A minibinder against a fibronectin type-III domain-containing protein from Tybeckvirinae

The starting design is a 64-residue minibinder that lays its first strand alongside a strand of the target, a fibronectin type-III domain-containing protein from Tybeckvirinae.

Target sequence: MSLTKNFDVYDNTDKKIVTNQPSPVTINGLTPATKYSGYKIAYTGESAKTTIGDFTTTNQVPGKPSLAVSAGDGKLDVTFSDGQNVGTAVTKRTVYWKTADGNNGTADFGTSLTGSVDGLTNGTEYTLQGVCTNAAGDSEKSDEAKGTPVAPSQKPAQ

Starting design: MSQEILVFMVRDEKTGKFSLSVVLKVKDDNGKVLKSKWVRLKEVNPDKVDLPIYDDSEVENLLQ

Predicted starting complex, target first:
């Protein structure tokens, strides 16, 4: 790259955090909702640094979760697998459920990855979606997961 | 999150002088631009630096 200059980036303490990158230069792993200041850029191989301006990262909603559902007696046990969260920590996980005939409801798991949807009818198929919430708001709903509560095993009829 | 720094020169139409400038972009992990900001840096000699040269309206397009 005979005509292209590469750059180093330094933080506010003059620690080199990016080395020898062409424009555009990428800084990864930044904390959400955080103001950064005092960052500097230099041509690679030169000691002279030029201060670049302040920037503030924003918050982001959580990534779309996925659900694992297992049947219980009058209930469905649910485990969240969180999506990639590039924002602040999840503060609430909610399961939405529905039936084909239009019944619906929710279960609030608080900050737990696991919980149960109780008070369900054995033999009825439920369609579930999960949502994670942080200070920025709600994730996309998960893909639909299905479960049918089942009564405990019984002896076969004779 | 990431930040992208685009480095370029801007020609001042009134003075004919060139300045080093950056556009700062904050991106999510999918590469979506969440914020952008133009920061004007120091005066430079365009004969000694091989960077793209923009006017103000072209920089405004970079902010998109």
């Amino acid at each position: 790259m005979s005509l292209t200059k590469n750059f180093d980036v330094y933080d506010n303490t003059d620690k080199k955090i990016v080395t020898n990158q062409p424009s555009p230069v990428t800084i990864n792993g930044l904390t959400p909702a955080t103001k950064y200041s005092g960052y500097k850029i230099a041509y690679t191989g030169e000691s002279a640094k030029t201060t670049i301006g302040d920037f503030t990262t924003t918050n982001q909603v959580p990534g779309k979760p996925s659900l694992a559902v297992s049947a219980g007696d009058g209930k469905l046990d649910v485990t969240f697998s969180d999506g990639q969260n590039v924002g602040t920590a999840v503060t609430k996980r909610t399961v939405y459920w529905k039936t084909a005939d239009g019944n619906n409801g929710t279960a609030d798991f608080g900050t737990s990855l696991t919980g149960s949807v109780d008070g369900l009818t054995n033999g009825t198929e439920y369609t579930l979606q999960g949502v994670c919430t942080n200070a920025a708001g709600d994730s996309e709903k998960s893909d639909e997961a299905k479960g049918t509560p089942v009564a405990p095993s019984q002896k076969p009829a004779q | 999150m990431s930040q992208e720094i685009l480095v370029f020169m801007v020609r001042d139409e009134k003075t004919g002088k060139f300045s080093l400038s950056v556009v700062l972009k904050v991106k999510d992990d999918n590469g979506k631009v969440l914020k952008s900001k133009w920061v004007r840096l120091k005066e430079v000699n365009p004969d000694k630096v091989d960077l793209p040269i923009y006017d103000d309206s072209e920089v405004e397009n970079l902010l998109q």

Binder Met1, Gln3 and Ile5 form backbone hydrogen bonds along the target's Val25 to Leu30 stretch, while the binder's second and third strands cover target residues from Thr50 to Thr57. All structures and binding outcomes here are computed predictions, not measurements.

Each candidate is built on the template, the best design so far, and compared with it. Mutated residues belong to the binder, and the partners they touch belong to the target.

The first candidate combines p.Val7Ile and p.Lys37Glu. Val7 packs against Phe7 and Ser23 of the target, and Lys37 hydrogen-bonds to the Asp54 backbone. The variant's predicted grip loosens. No reliable pose emerges. A carboxylate near Asp54 may be unfavorable, but the two mutations cannot be separated here.

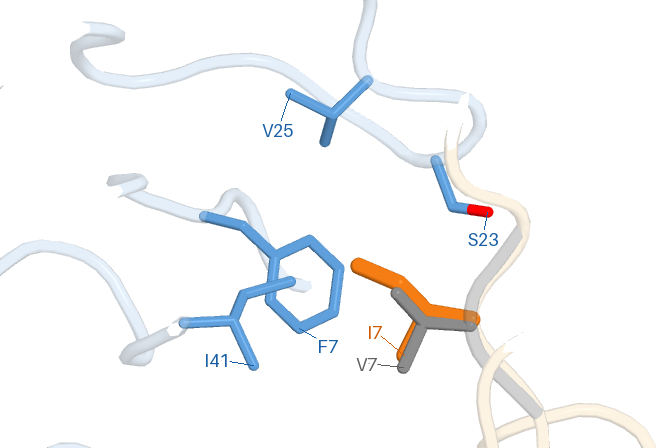
The p.Val7Ile site, overlaid on the template's pose near Phe7, Ser23 and Ile41, with the old side chain gray, the new one orange and target residues blue. Here and below, any dashes link polar atoms that lie close in one sampled model; the text follows the consensus of the predictions, so the two can differ.

The mutation p.Leu41Glu replaces a third-strand leucine resting on Thr50 and Ile52. Predicted binding is severely impaired. The model cannot place the binder with confidence, plausibly because burying a charge against Ile52 is costly.

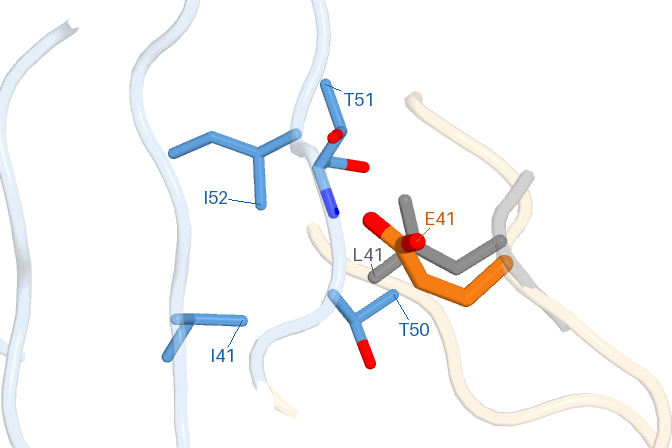
The p.Leu41Glu site, overlaid on the template's pose near target Thr50 and Ile52.

In the first strand, p.Glu4Lys reverses the charge of a residue lying against Pro24. Computed affinity turns out much lower. The pose is again uncertain, and a contact with uncharged proline does not explain such sensitivity.

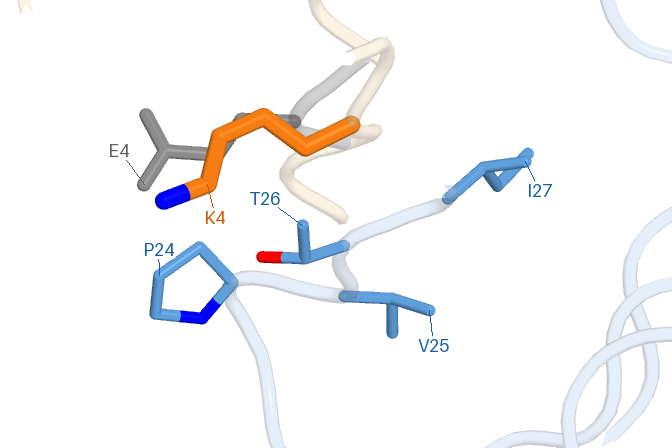
The p.Glu4Lys site, overlaid on the template's pose near target Pro24 and Thr26.

The next candidate pairs p.Val7Ile, at the Phe7 and Ser23 contact, with p.Val49Glu, at a loop residue that only grazes Tyr43. It is predicted to bind more tightly and becomes the template. Ile7 keeps the valine's contacts and reaches Ile41, while Glu49 hydrogen-bonds to Tyr43. Binder Ile5 also gains Val9, Ile41 and Ile52, although binder Leu24 eases off Phe55. Fuller hydrophobic packing may be responsible, but neither mutation is tested alone.

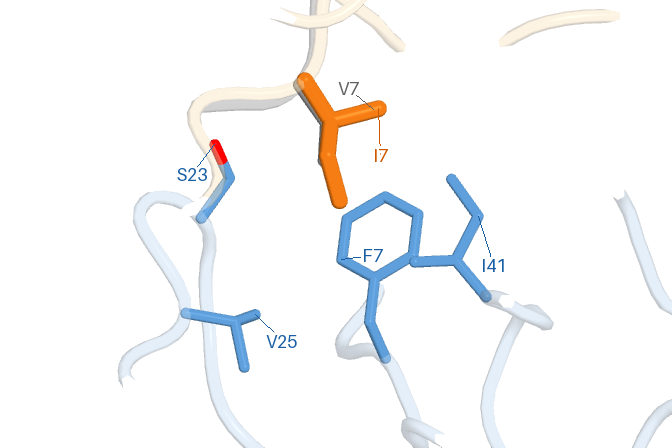
The p.Val7Ile site among target Phe7, Ser23, Val25 and Ile41.

With p.Gln3His, a ring replaces a glutamine that packs against Ile27 and Phe55. The modelled complex holds together less tightly than the template's. His3 keeps the backbone bond to Ile27 but turns toward Leu30 and Thr57, and binder Met1 loses its bonds to Gly29 and Leu30. The ring appears to unseat the end of the strand.

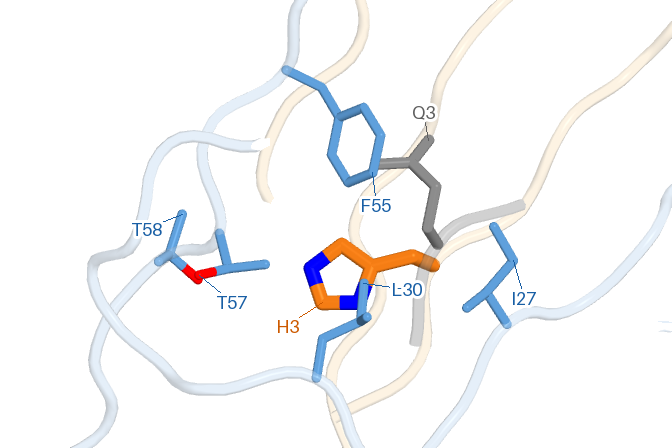
The p.Gln3His site near target Ile27, Leu30, Phe55 and Thr57.

The mutation p.Val22Phe enlarges a second-strand residue that scarcely reaches Ile41 and Ile52. The model suggests far lower affinity than before. Phe22 packs against both isoleucines, but binder Ile5 loses Val9 and Ile41, and binder Met1 loses Thr58. The ring is probably too bulky for this space.

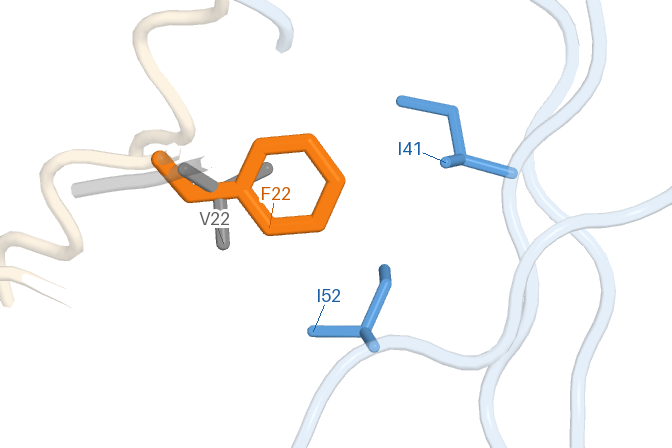
The p.Val22Phe site beside target Ile41 and Ile52.

Another candidate joins p.Leu24Ile and p.Leu41Thr. Leu24 brushes Ile52, Asp54 and Phe55, and Leu41 rests on Thr50 and Ile52. The predicted grip loosens sharply. The binder shifts, Ile24 has no lasting contact, and Thr41 only skims Ile52 and Gly53. Together with the glutamate result, this hints that position 41 needs a sizeable nonpolar group, though Ile24 may share the blame.

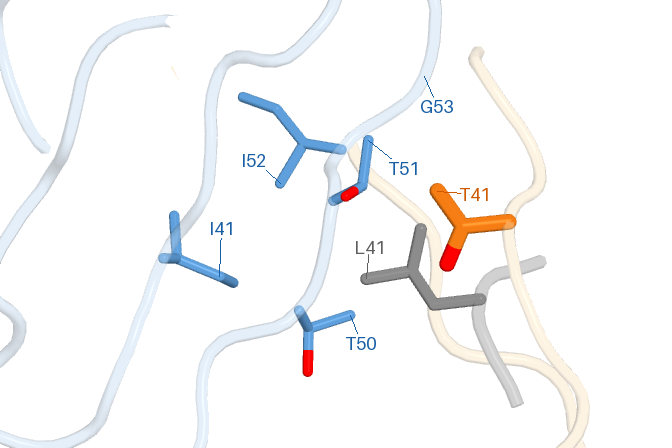
The p.Leu41Thr site near target Thr50, Ile52 and Gly53.

The mutation p.Gln3Leu removes the amide lying against Ile27 and Phe55. Predicted binding is improved, and this candidate becomes the template. Leu3 retains both contacts and the backbone bond, and binder Met1 now packs against Leu30. Leucine probably suits these nonpolar partners because it covers them without burying a polar group.

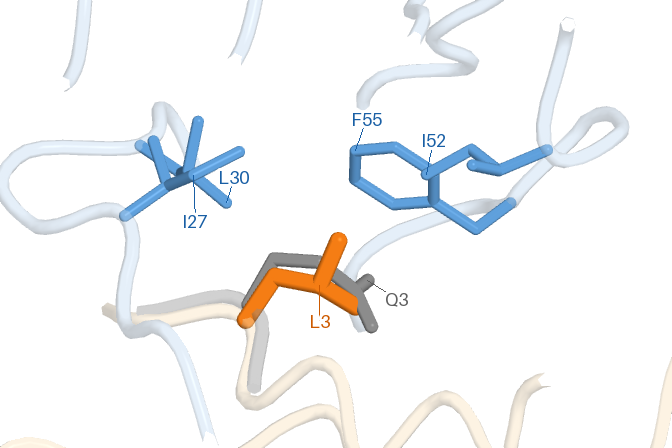
The p.Gln3Leu site among target Ile27, Leu30, Ile52 and Phe55.

Next come p.Lys37Arg, at the hydrogen bond to the Asp54 backbone, and p.Asp50Tyr, at a loop residue touching Lys5. Computed affinity is essentially unchanged, so the template stays. Arg37 keeps the bond, and Tyr50 spreads over the target's Leu3, Thr4, Lys5 and Tyr43, adding backbone hydrogen bonds. Binder Ile5 loses Ile41, however, and the wider loop contact brings no net gain.

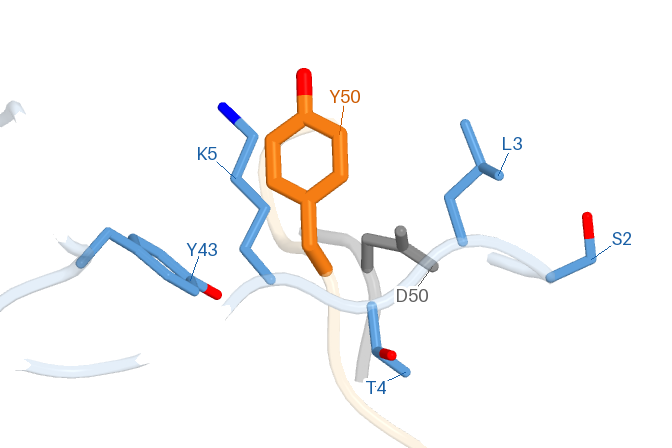
The p.Asp50Tyr site beside target Leu3, Thr4, Lys5 and Tyr43.

The mutation p.Met1Arg is combined with p.Val22Phe. Met1 packs against Leu30, Pro32, Thr57 and Thr58, while Val22 sits just short of Ile41 and Ile52. This variant is expected to bind less tightly than the template. Arg1 adds hydrogen bonds to Thr58, Asn59 and Gln60, and Phe22 presses on Ile41, Thr50 and Ile52, while binder Ile5 and Leu41 lose packing. Phe22 is the likelier cause, given its earlier showing alone.

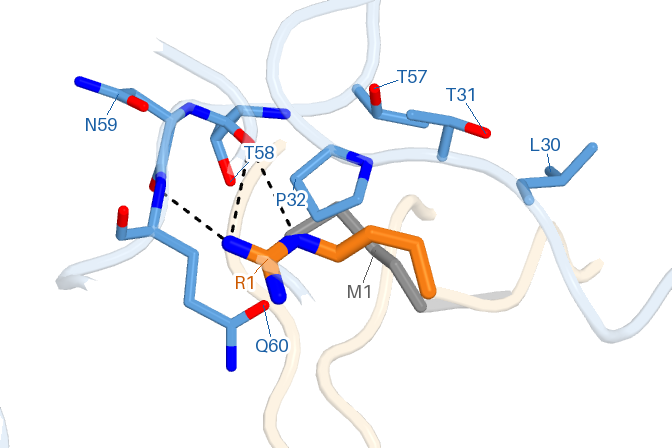
The p.Met1Arg site near target Leu30, Pro32 and Thr57 through Gln60.

With p.Asp50Thr, the loop residue against Lys5 loses its charge. The modelled complex is about as tight as the template's. Thr50 of the binder merely grazes Thr4 and Lys5, suggesting that the aspartate contributes little.

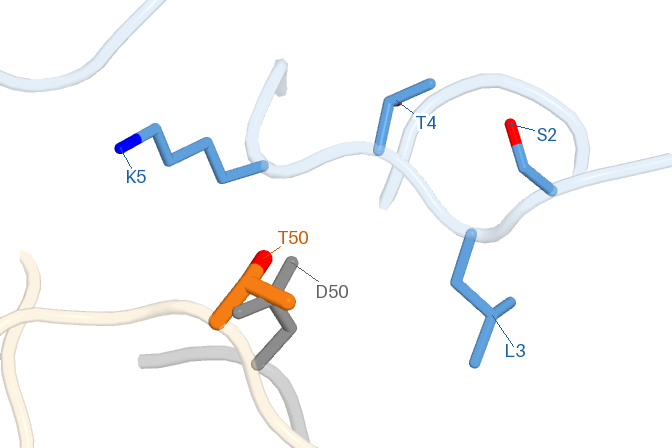
The p.Asp50Thr site beside target Thr4 and Lys5.

One candidate carries both p.Leu3Ser and p.Lys37His, altering the packing against Ile27 and Phe55 and the bond to Asp54. The model suggests a large drop in affinity. Ser3 keeps its backbone bond and Phe55 but no longer packs against Ile27, and His37 trades the Asp54 bond for contact with Phe55. Reduced nonpolar cover, the lost bond or both could be responsible.

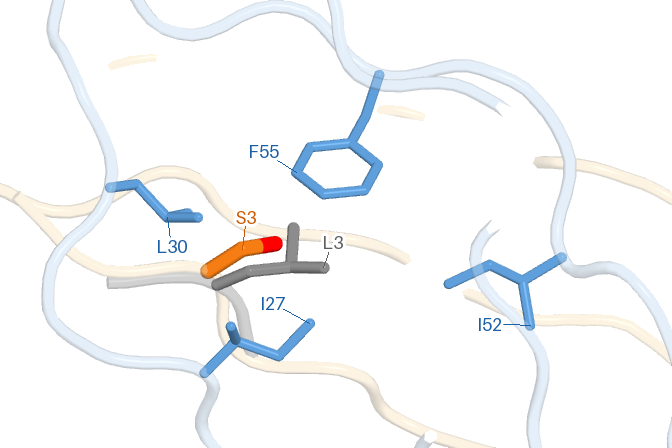
The p.Leu3Ser site among target Ile27, Leu30, Ile52 and Phe55.

The mutation p.Val22Ile slightly lengthens the valine near Ile41 and Ile52. The predicted grip neither tightens nor loosens. Ile22 packs against Ile52, while binder Ile5 loses Val9, Ile27 and Ile41. Since similar losses are tolerated here, phenylalanine's penalty more likely reflects its bulk than those contacts alone.

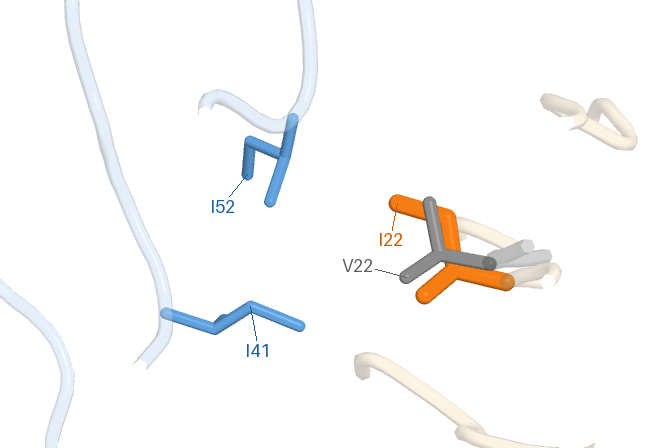
The p.Val22Ile site beside target Ile41 and Ile52.

In the pair p.Leu20Arg and p.Glu49Val, the leucine touches Thr50 and the glutamate hydrogen-bonds to Tyr43. Predicted binding is preserved. Arg20 hydrogen-bonds to Thr50, Val49 gives up the Tyr43 bond, and binder Asp50 forms a salt bridge with Lys5. The Tyr43 bond therefore seems dispensable, unless the new interactions compensate for it.

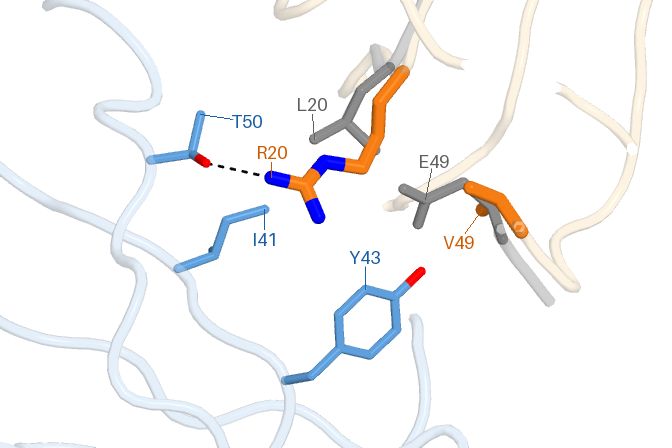
The p.Leu20Arg and p.Glu49Val sites near target Ile41, Tyr43 and Thr50.

The mutations p.Leu3Met and p.Val39Leu alter the residue against Ile27 and Phe55 and a third-strand valine that skims Ile52. Computed affinity comes out about the same. Met3 keeps the backbone bond and Phe55 but not the Ile27 packing, and Leu39 makes only glancing contacts. A long nonpolar side chain appears adequate at position 3.

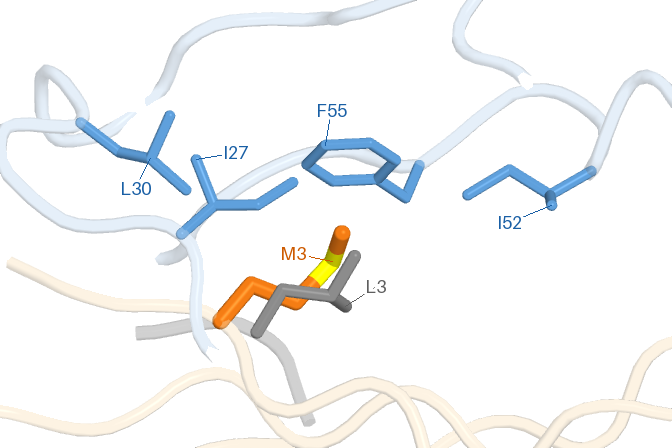
The p.Leu3Met site among target Ile27, Leu30, Ile52 and Phe55.

A further candidate combines p.Leu6Ile with p.Lys35Met. Leu6 rests on Pro24, while Lys35 packs against Thr56 and Thr58 and bonds to the Thr56 backbone. The variant is predicted to bind about as tightly as the template. Both replacements make only faint contact, implying that neither original side chain is essential.

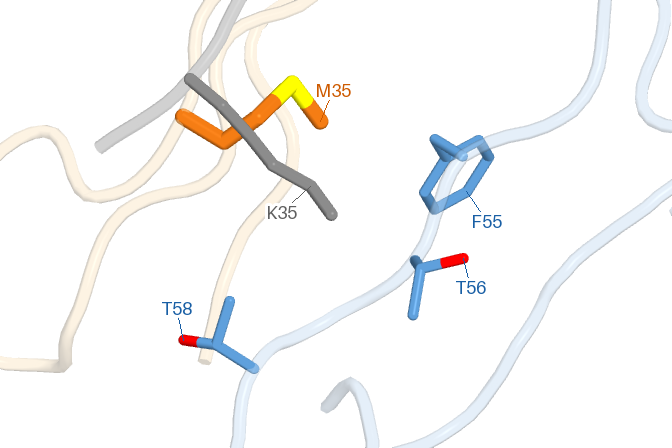
The p.Lys35Met site near target Phe55, Thr56 and Thr58.

The mutation p.Leu20Glu puts a charge where leucine meets Thr50. The modelled complex holds about as well as the template's. Glu20 just brushes Tyr43 and Thr50. Tolerance of either charge suggests that this position remains exposed to water.

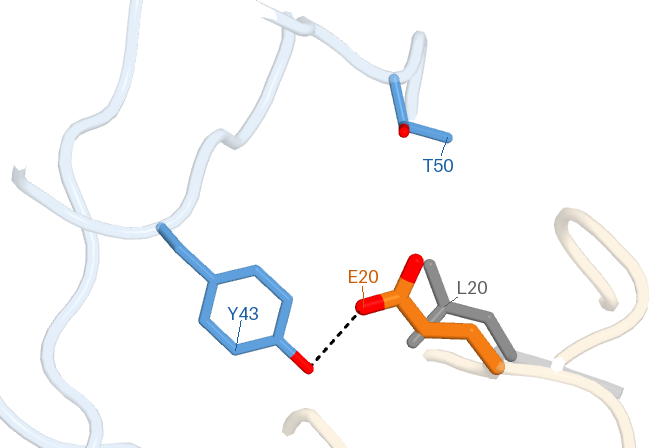
The p.Leu20Glu site near target Tyr43 and Thr50.

Next, p.Arg11Lys changes a residue with no persistent target contact, and p.Val26Glu replaces a valine against Thr57. The model leaves affinity about where it was. Lys11 stays clear, while Glu26 keeps Thr57 and hydrogen-bonds to Thr58. Binder Ile5 loses Val9 and Ile52, and the new bonds may do little more than replace bonds to water.

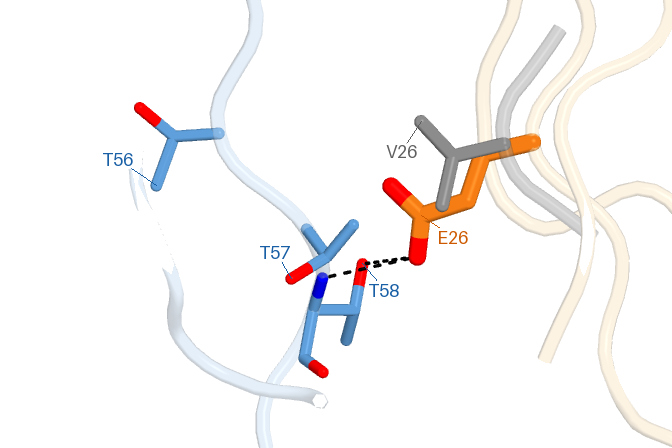
The p.Val26Glu site beside target Thr56, Thr57 and Thr58.

The mutation p.Lys35Glu reverses the charge beside Thr56 and Thr58. The predicted grip barely changes. Glu35 keeps Thr58 but loses the Thr56 bond, again suggesting that this bond is expendable.

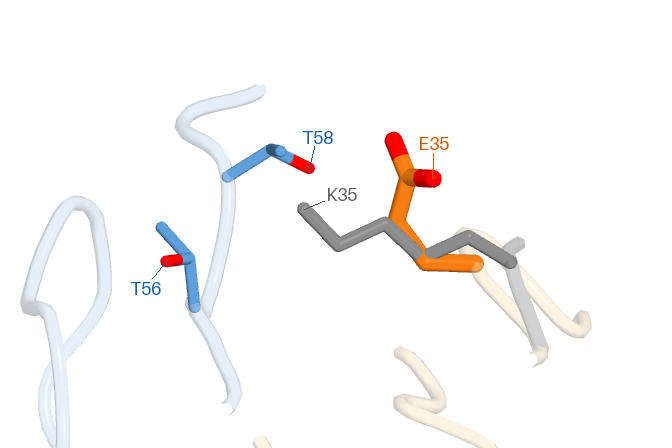
The p.Lys35Glu site beside target Thr56 and Thr58.

The best design is thus the template carrying p.Gln3Leu, p.Val7Ile and p.Val49Glu. Its interface is modelled with confidence, and it is predicted to bind far better than the starting design.

Final design: MSLEILIFMVRDEKTGKFSLSVVLKVKDDNGKVLKSKWVRLKEVNPDKEDLPIYDDSEVENLLQ

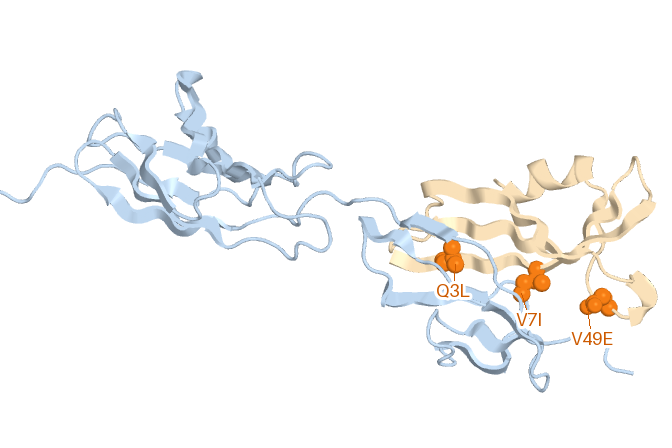
The whole final complex, with the target pale blue, the binder pale orange and side chains that differ from the start as orange spheres.

The predictions favor a binder whose first strand pairs with the target's Val25 to Leu30 backbone and presents aliphatic side chains to the hydrophobic surface alongside. That means leucine, or perhaps methionine, at position 3 by Ile27 and Phe55, isoleucine at 5 over Val9, Ile41 and Ile52, and isoleucine at 7 by Phe7, although the latter's separate contribution is unresolved. They also favor retaining Glu4, leucine at 41 against Ile52, valine or isoleucine at 22 and, less certainly, lysine or arginine at 37 by Asp54.

Binder positions 20, 26, 35, 49 and 50 appear permissive, and extra contacts there bring no clear predicted gain. The substitutions to avoid are histidine at 3, lysine at 4, phenylalanine at 22 and glutamate at 41. Serine at 3, threonine at 41 and glutamate or histidine at 37 are also suspect, though each is seen only alongside another mutation.